Biochemist: The target is UPF0250 protein M5M_07085, from Gammaproteobacteria.

Target sequence: MSNQEPPKIEFPCENYPVKIMGDAGDELHALVVEVMERHVDGFHTGLISVRDSSKGRFQSLTVMITATGEDQLQAIFQDLKKNPVVRMVL

Starting minibinder: QKYYRDKEEYGYKEGPFMAFMFGFVFDSADEARDFLDALLEMAKEERRDPIFYRAVRALIRIMKRIVRELEQ

All structures and binding effects here are computed predictions, with nothing measured experimentally.

What does V56A do to the binder? Val56, in helix 2, only grazes target Leu90.

Structural biologist: Predicted affinity is about the same, so the starting design remains our reference, the best so far. Alanine makes no lasting target contact, but there was probably little to lose.

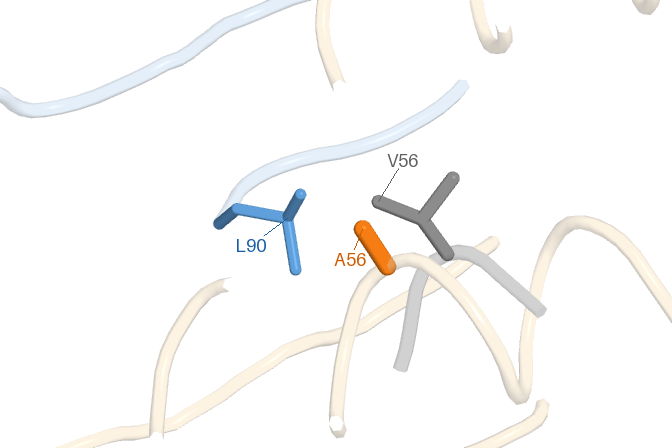
V56A beside target Leu90, with the old side chain gray, the new one orange and target residues blue. In every panel, a dashed line is a polar contact in that particular model; the text goes by what most predictions agree on, which may be fewer bonds.

Biochemist: What about A19G/F20V/F22Y, in strand 3? Ala19 meets target Leu90, Phe20 meets Phe77, and Phe22 meets Lys81, Val86 and Arg87. The two phenylalanines also form backbone hydrogen bonds with target Val89 and Arg87, respectively.

Structural biologist: The reference stays, as predicted affinity hardly moves. Val20 now rests against target Leu90 and Tyr22 against Met88, while binder Gly23 takes over the backbone pairing with Arg87. The strand seems to compensate by rearranging its contacts.

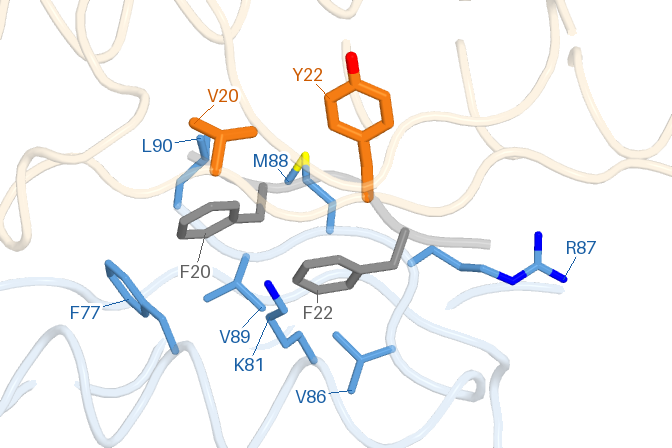
F22Y and F20V with target Phe77, Lys81 and Val86 through Leu90.

Biochemist: And F17G/M18E/D34Y? In strand 3, Phe17 touches target Pro7, Ile9 and Tyr16, and Met18 touches Gln74 and Phe77. Asp34, in helix 1, hydrogen-bonds to the target loop from Ser53 to Arg57.

Structural biologist: Predicted affinity is far lower, and the mutant cannot be placed reliably on the target. Losing two hydrophobic side chains and a polar anchor could explain that, though their effects cannot be separated.

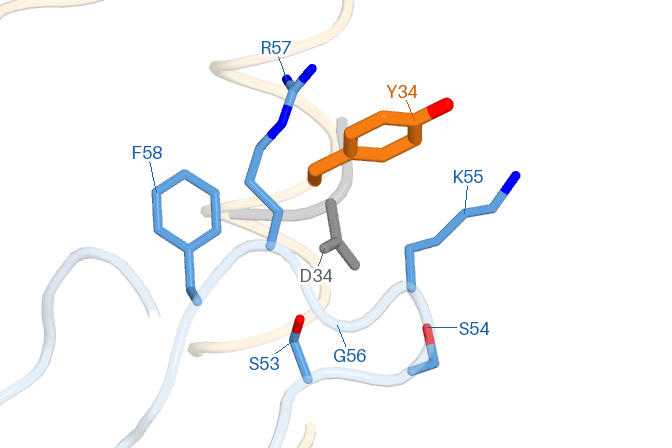
D34Y with target Ser53 through Phe58.

Biochemist: How does F17M/G23K/D30K fare? Besides Phe17, it changes loop residue Gly23, whose backbone bonds to target Arg87, and Asp30 in helix 1, which forms a salt bridge with target Lys55.

Structural biologist: It has lower predicted affinity. The binder shifts, Met17 lies against target Ile9 and Glu70, and Met18 leaves target Gln74 and Phe77. Lys23 scarcely reaches target Arg87, and Lys30 sits near target Arg57, where repulsion between positive charges may contribute.

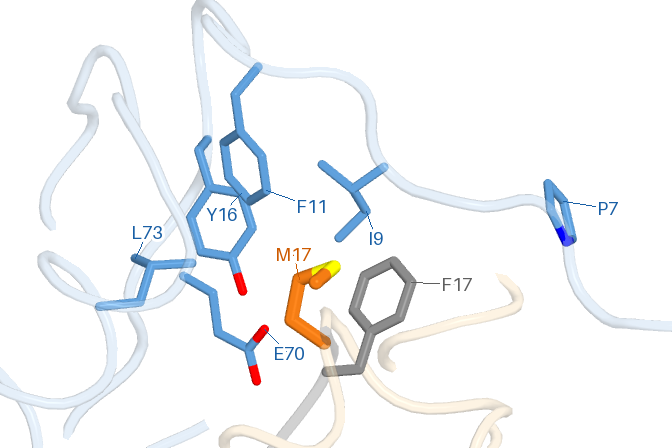
F17M with target Pro7, Ile9, Tyr16 and Glu70.

Biochemist: Take E14D/F17Y/F35D. Glu14, in strand 2, touches target Pro6, near Phe17's patch. Phe35, in helix 1, sits against target Met21, Phe58 and Arg87.

Structural biologist: Here predicted affinity is much lower, with no trustworthy bound arrangement to inspect. Putting a carboxylate into Phe35's largely hydrophobic site is plausibly costly, but the other edits may matter too.

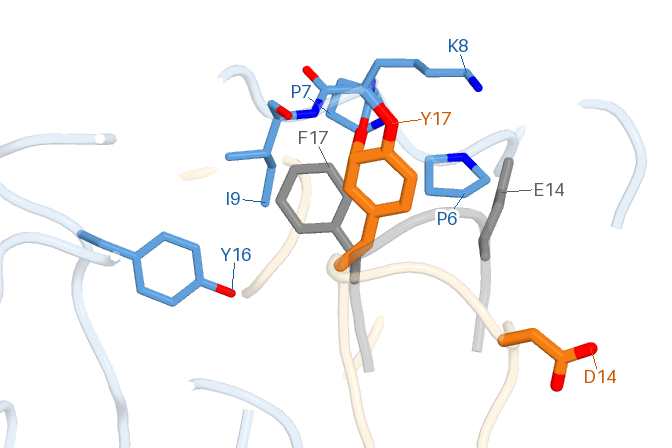
F17Y and E14D with target Pro6 through Ile9 and Tyr16.

Biochemist: What happens with D34E/L59F? Asp34 hydrogen-bonds to target Ser53, Ser54 and the neighboring loop backbone, while Leu59, in helix 2, contacts target Met88.

Structural biologist: Predicted affinity is higher, and this mutant becomes the reference. Glu34 bonds to target Ser53 and the backbone of Lys55, Gly56 and Arg57, and adds a salt bridge to Arg57. Phe59 stays on target Met88. The longer acid may fit the loop better, or the ring may cover the methionine more fully.

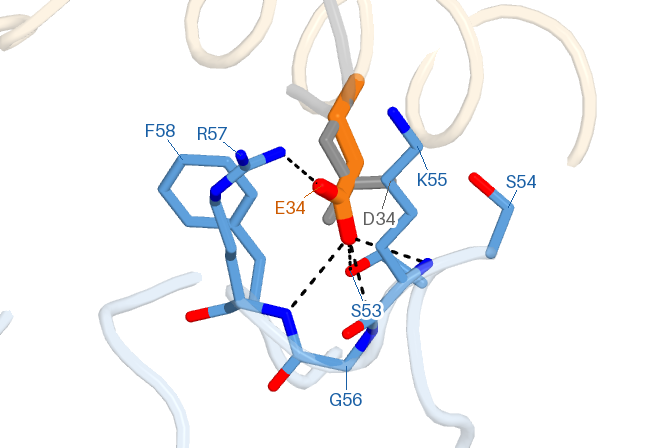
D34E with the target loop around Ser53, Lys55 and Arg57.

Biochemist: On that background, what of G23D/E45W? Gly23 now has no persistent contact, and Glu45, in helix 1, forms a salt bridge with target Arg51.

Structural biologist: The pair gives lower predicted affinity. Asp23 only brushes target Arg87, and Trp45 makes marginal contact with target Lys19 and Thr62. A charge pair seems to have been traded for bulk that finds little to cover.

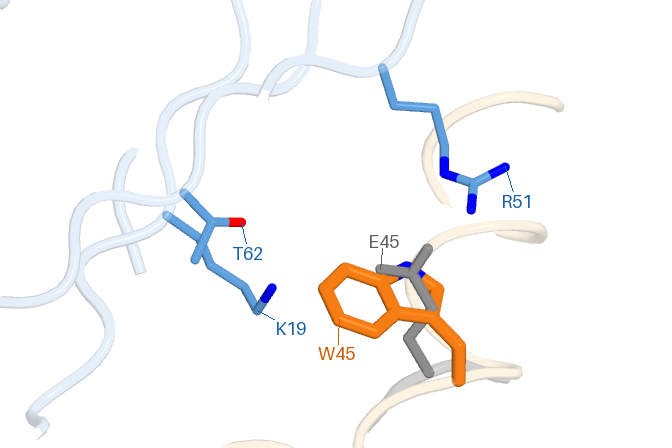
E45W with target Lys19, Arg51 and Thr62.

Biochemist: And M21V/D30E/F35W? Binder Met21, in strand 3, touches target Met88. Asp30 pairs with target Lys55 and Arg57, and Phe35 lies against target Met21, Phe58 and Arg87.

Structural biologist: Predicted affinity is far lower. Val21 and Trp35 retain the old partners, with Trp35 also reaching target Met88, but position 30 loses its salt bridges and Glu34 loses part of its hold on the target loop. The bigger ring or longer acid may unsettle helix 1.

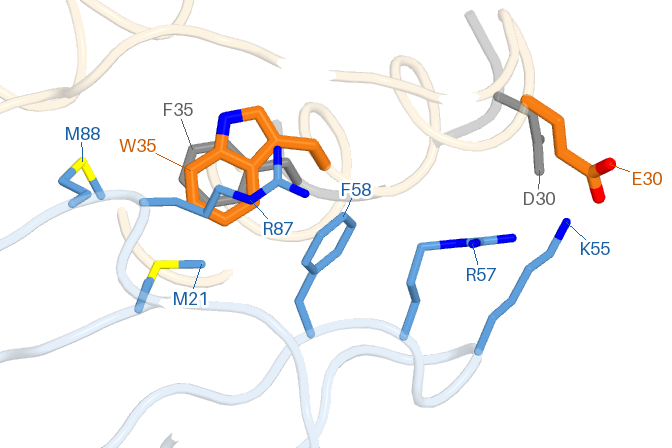
F35W and D30E with target Met21, Lys55, Arg57, Phe58, Arg87 and Met88.

Biochemist: How about F20A/A55L? Phe20 contacts target Phe77 and pairs with the Val89 backbone. Ala55, in helix 2, just reaches target Leu90.

Structural biologist: There is little change in predicted affinity, so neither edit is kept. Ala20 preserves the backbone bond, and Leu55 still only skims target Leu90. The ring may be dispensable here, or new contacts between binder Arg48 and target Tyr16 may offset its loss.

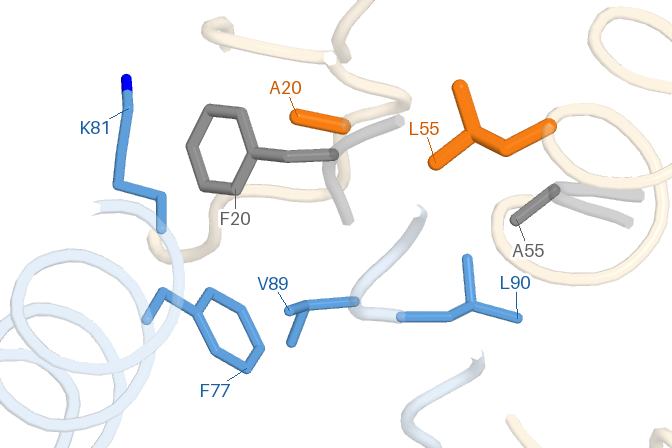
F20A and A55L with target Phe77, Lys81, Val89 and Leu90.

Biochemist: What does F52R do alone? Phe52, in helix 2, rests against target Tyr16, Pro17 and Leu90.

Structural biologist: It yields higher predicted affinity and joins the reference. Arg52 still touches target Pro17 and Leu90, and adds a hydrogen bond to the Pro17 backbone. Binder Glu45 also gains a salt bridge with target Lys19. Arginine probably suits this site because its stem supplies nonpolar contact while its tip reaches a carbonyl.

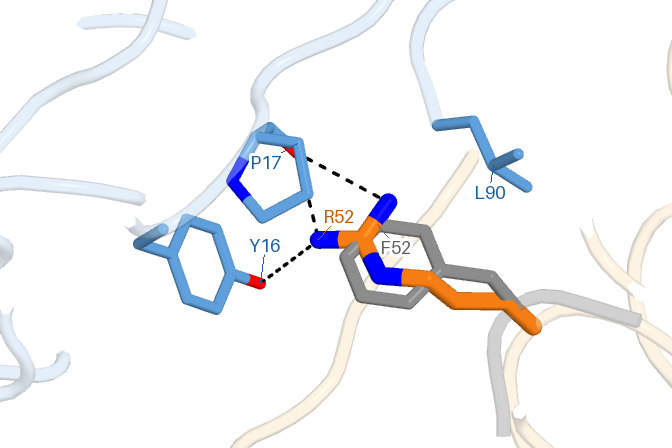
F52R with target Tyr16, Pro17 and Leu90.

Biochemist: Consider F17M/F20Q. Phe17 now meets target Ile9 and Leu90, and Phe20 meets target Phe77, Lys81, Val86 and Val89.

Structural biologist: Predicted affinity comes out lower. Met17 has only a glancing contact with target Leu90, and Gln20 keeps just the backbone bond to Val89. Lost hydrophobic contact is the likely cause. Since a mutant with Ala20 was tolerated, removing Phe17 or introducing a polar amide may matter more than losing the ring at 20.

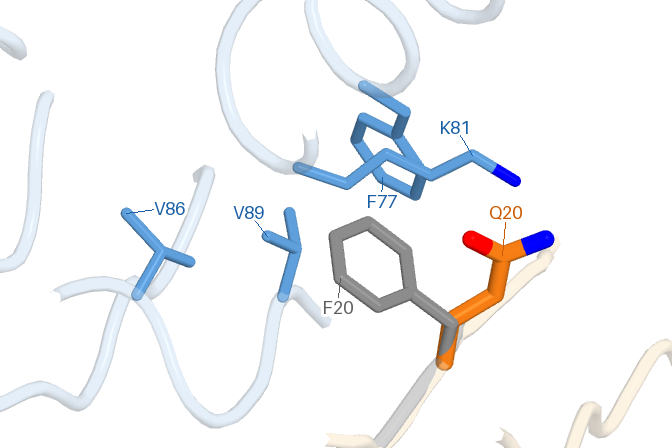
F20Q with target Phe77, Lys81, Val86 and Val89.

Biochemist: And F22Y/L39Y/A55V? Phe22 touches target Lys81 and Arg87, pairing with the latter's backbone. Leu39, in helix 1, contacts target Met21 and Met88, and Ala55 grazes target Leu90.

Structural biologist: This mutant's predicted affinity is lower. Tyr39 keeps its partners and Val55 settles against target Leu90, but Tyr22 retains only Lys81. Binder Phe20 also loses target Lys81 and Val86, suggesting that a loosened strand outweighs a new salt bridge from binder Glu41 to target Arg51.

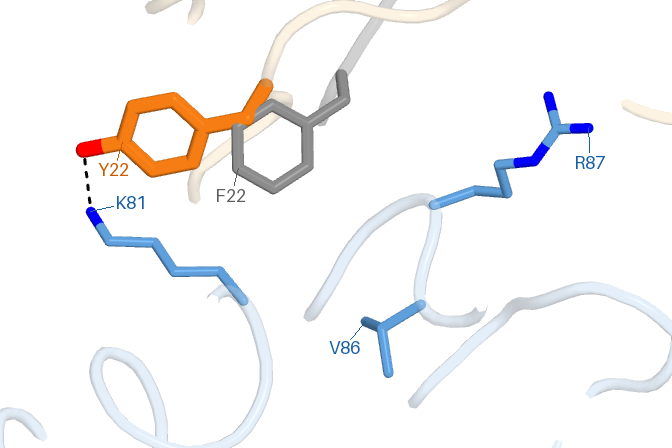
F22Y with target Lys81, Val86 and Arg87.

Biochemist: What about R52V, replacing the arginine that bonds to target Pro17 and touches Leu90?

Structural biologist: With valine, predicted affinity is lower. It hardly reaches target Leu90, and the bridge from binder Glu45 to target Lys19 disappears. Both phenylalanine and valine trail arginine, which supports a role for a long hydrogen-bond donor.

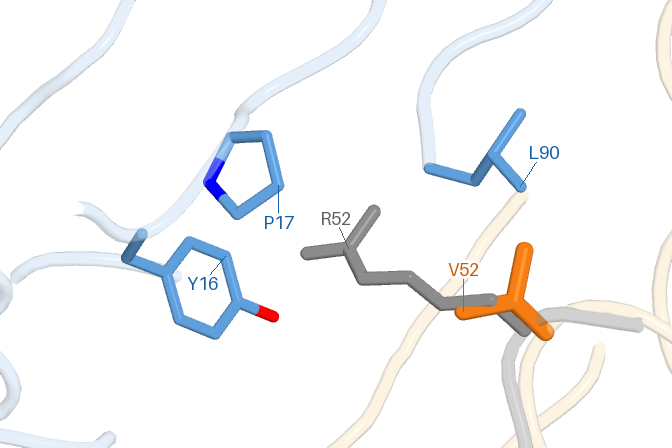
R52V with target Tyr16, Pro17 and Leu90.

Biochemist: How does M21G/F22V/F24L compare? Binder Met21 contacts target Met88, Phe22 contacts target Lys81 and Arg87, and Phe24, in the following loop, also meets Arg87.

Structural biologist: Predicted affinity is higher, so all three edits enter the reference. Gly21 makes little contact, Val22 preserves the backbone pairing with target Arg87, and Leu24 touches both Arg87 and Met88. Binder Gly23 gains a bond to target Arg87, and Phe35 reaches Met88. Smaller side chains may let this segment settle closer, though no single edit can be credited.

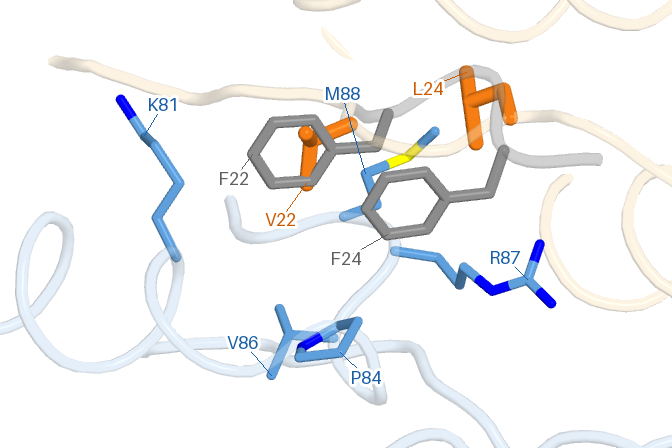
F22V and F24L with target Lys81, Val86, Arg87 and Met88.

Biochemist: What if G21Q follows? Gly21 only brushes target Arg87 and Met88.

Structural biologist: Predicted affinity is essentially unchanged, and glycine stays. Gln21 contacts target Met88, while binder Leu24 and Phe35 lose their contacts with it. These changes may cancel, and glycine itself appears unnecessary.

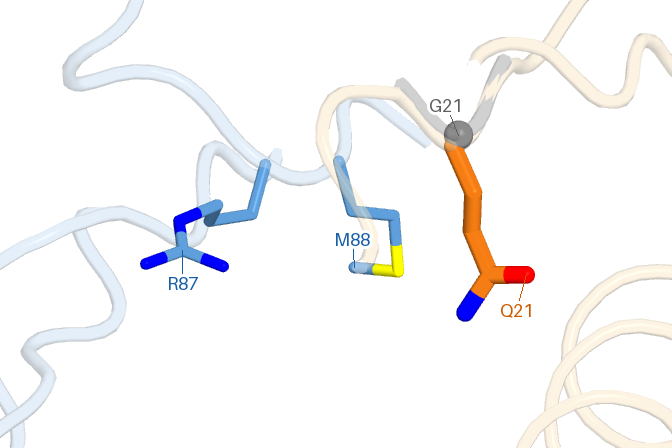
G21Q with target Arg87 and Met88.

Biochemist: And F20I/V25L? Phe20 sits among target Phe77, Lys81, Val86 and Val89, and loop residue Val25 bonds through its backbone to target Arg87.

Structural biologist: The reference holds, with similar predicted affinity for the mutant. Both positions keep their backbone bonds, and Ile20 retains the target partners except Val86. An aliphatic side chain apparently serves about as well as the ring.

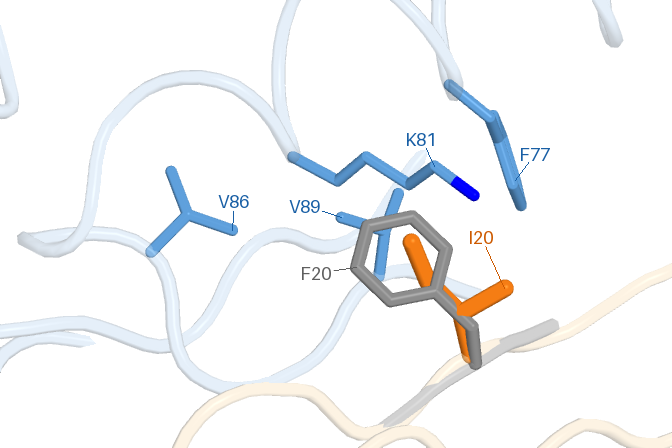
F20I with target Phe77, Lys81, Val86 and Val89.

Biochemist: What comes of F20Y/V22S? Phe20 occupies that same patch, and Val22 lies against target Arg87.

Structural biologist: Lower predicted affinity. The backbone pairing survives, but Tyr20 loses side-chain contact with target Val86 and Val89, as Ser22 does with Arg87. Backbone bonds alone seem insufficient, and either hydroxyl may be poorly suited to this surface.

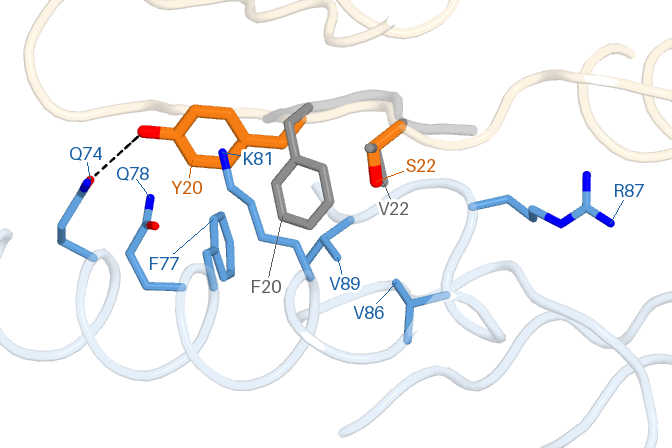
F20Y and V22S with target Phe77, Lys81, Val86, Arg87 and Val89.

Biochemist: How about A19V/V22Y? Ala19 touches target Leu90, and Val22 pairs with the backbone of target Arg87.

Structural biologist: Predicted affinity is much lower. Val19 reaches target Met88 as well as Leu90, but Tyr22 loses the backbone bond and only skims Val86 and Arg87. Added bulk may displace the strand. Tyr22 was tolerated alongside Gly19 and Val20, so its effect probably depends on its neighbors.

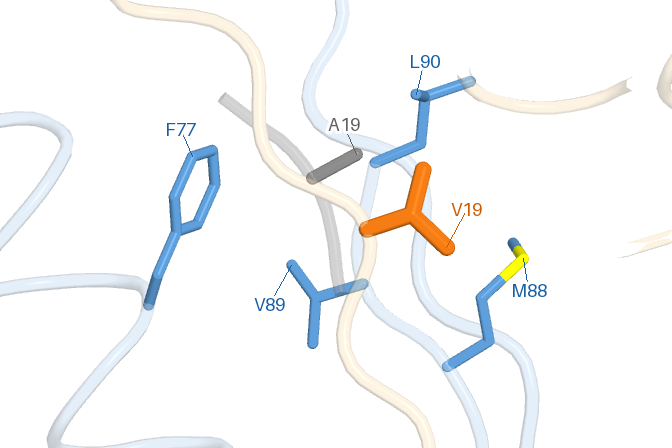
A19V with target Phe77, Met88, Val89 and Leu90.

Biochemist: Which design is best overall?

Structural biologist: The reference carrying M21G/F22V/F24L/D34E/F52R/L59F. Its predicted affinity is far higher than the starting design's, and its interface is modelled with confidence.

Final sequence: QKYYRDKEEYGYKEGPFMAFGVGLVFDSADEAREFLDALLEMAKEERRDPIRYRAVRAFIRIMKRIVRELEQ

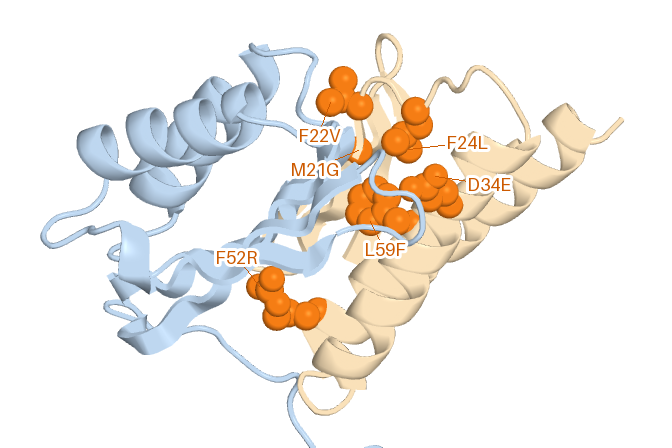
The final complex, with the target pale blue, the binder pale orange and side chains that differ from the start as orange spheres.

Biochemist: What does this target want from a binder, then?

Structural biologist: The predictions favor a strand whose positions 20 and 22 pair with the backbone of target Val89 and Arg87. Nonpolar side chains of several sizes fit at 20, and compact Val22 works alongside Leu24, with some freedom at 21. Binder Phe17 and Met18 add hydrophobic contact with target Leu90 and Phe77. Every mutant replacing Phe17 has lower predicted affinity, though none changes it alone.

In helix 1, they favor acids at 30 and 34 facing target Lys55 and Arg57, and at 45 facing target Lys19 and Arg51. Hydrophobic Phe35, Leu39 and Met42, with Phe59 from helix 2, cover the target's Met21 and Met88 surface. The clearest single preference is arginine at 52, donating a hydrogen bond to the target's Pro17 backbone.

With the caution that these edits come in combinations, the predictions argue against lysine or glutamate at binder position 30, aspartate or tryptophan at 35, tryptophan at 45, polar side chains at 20, and bulk at 19 and 22 that disturbs the strand pairing.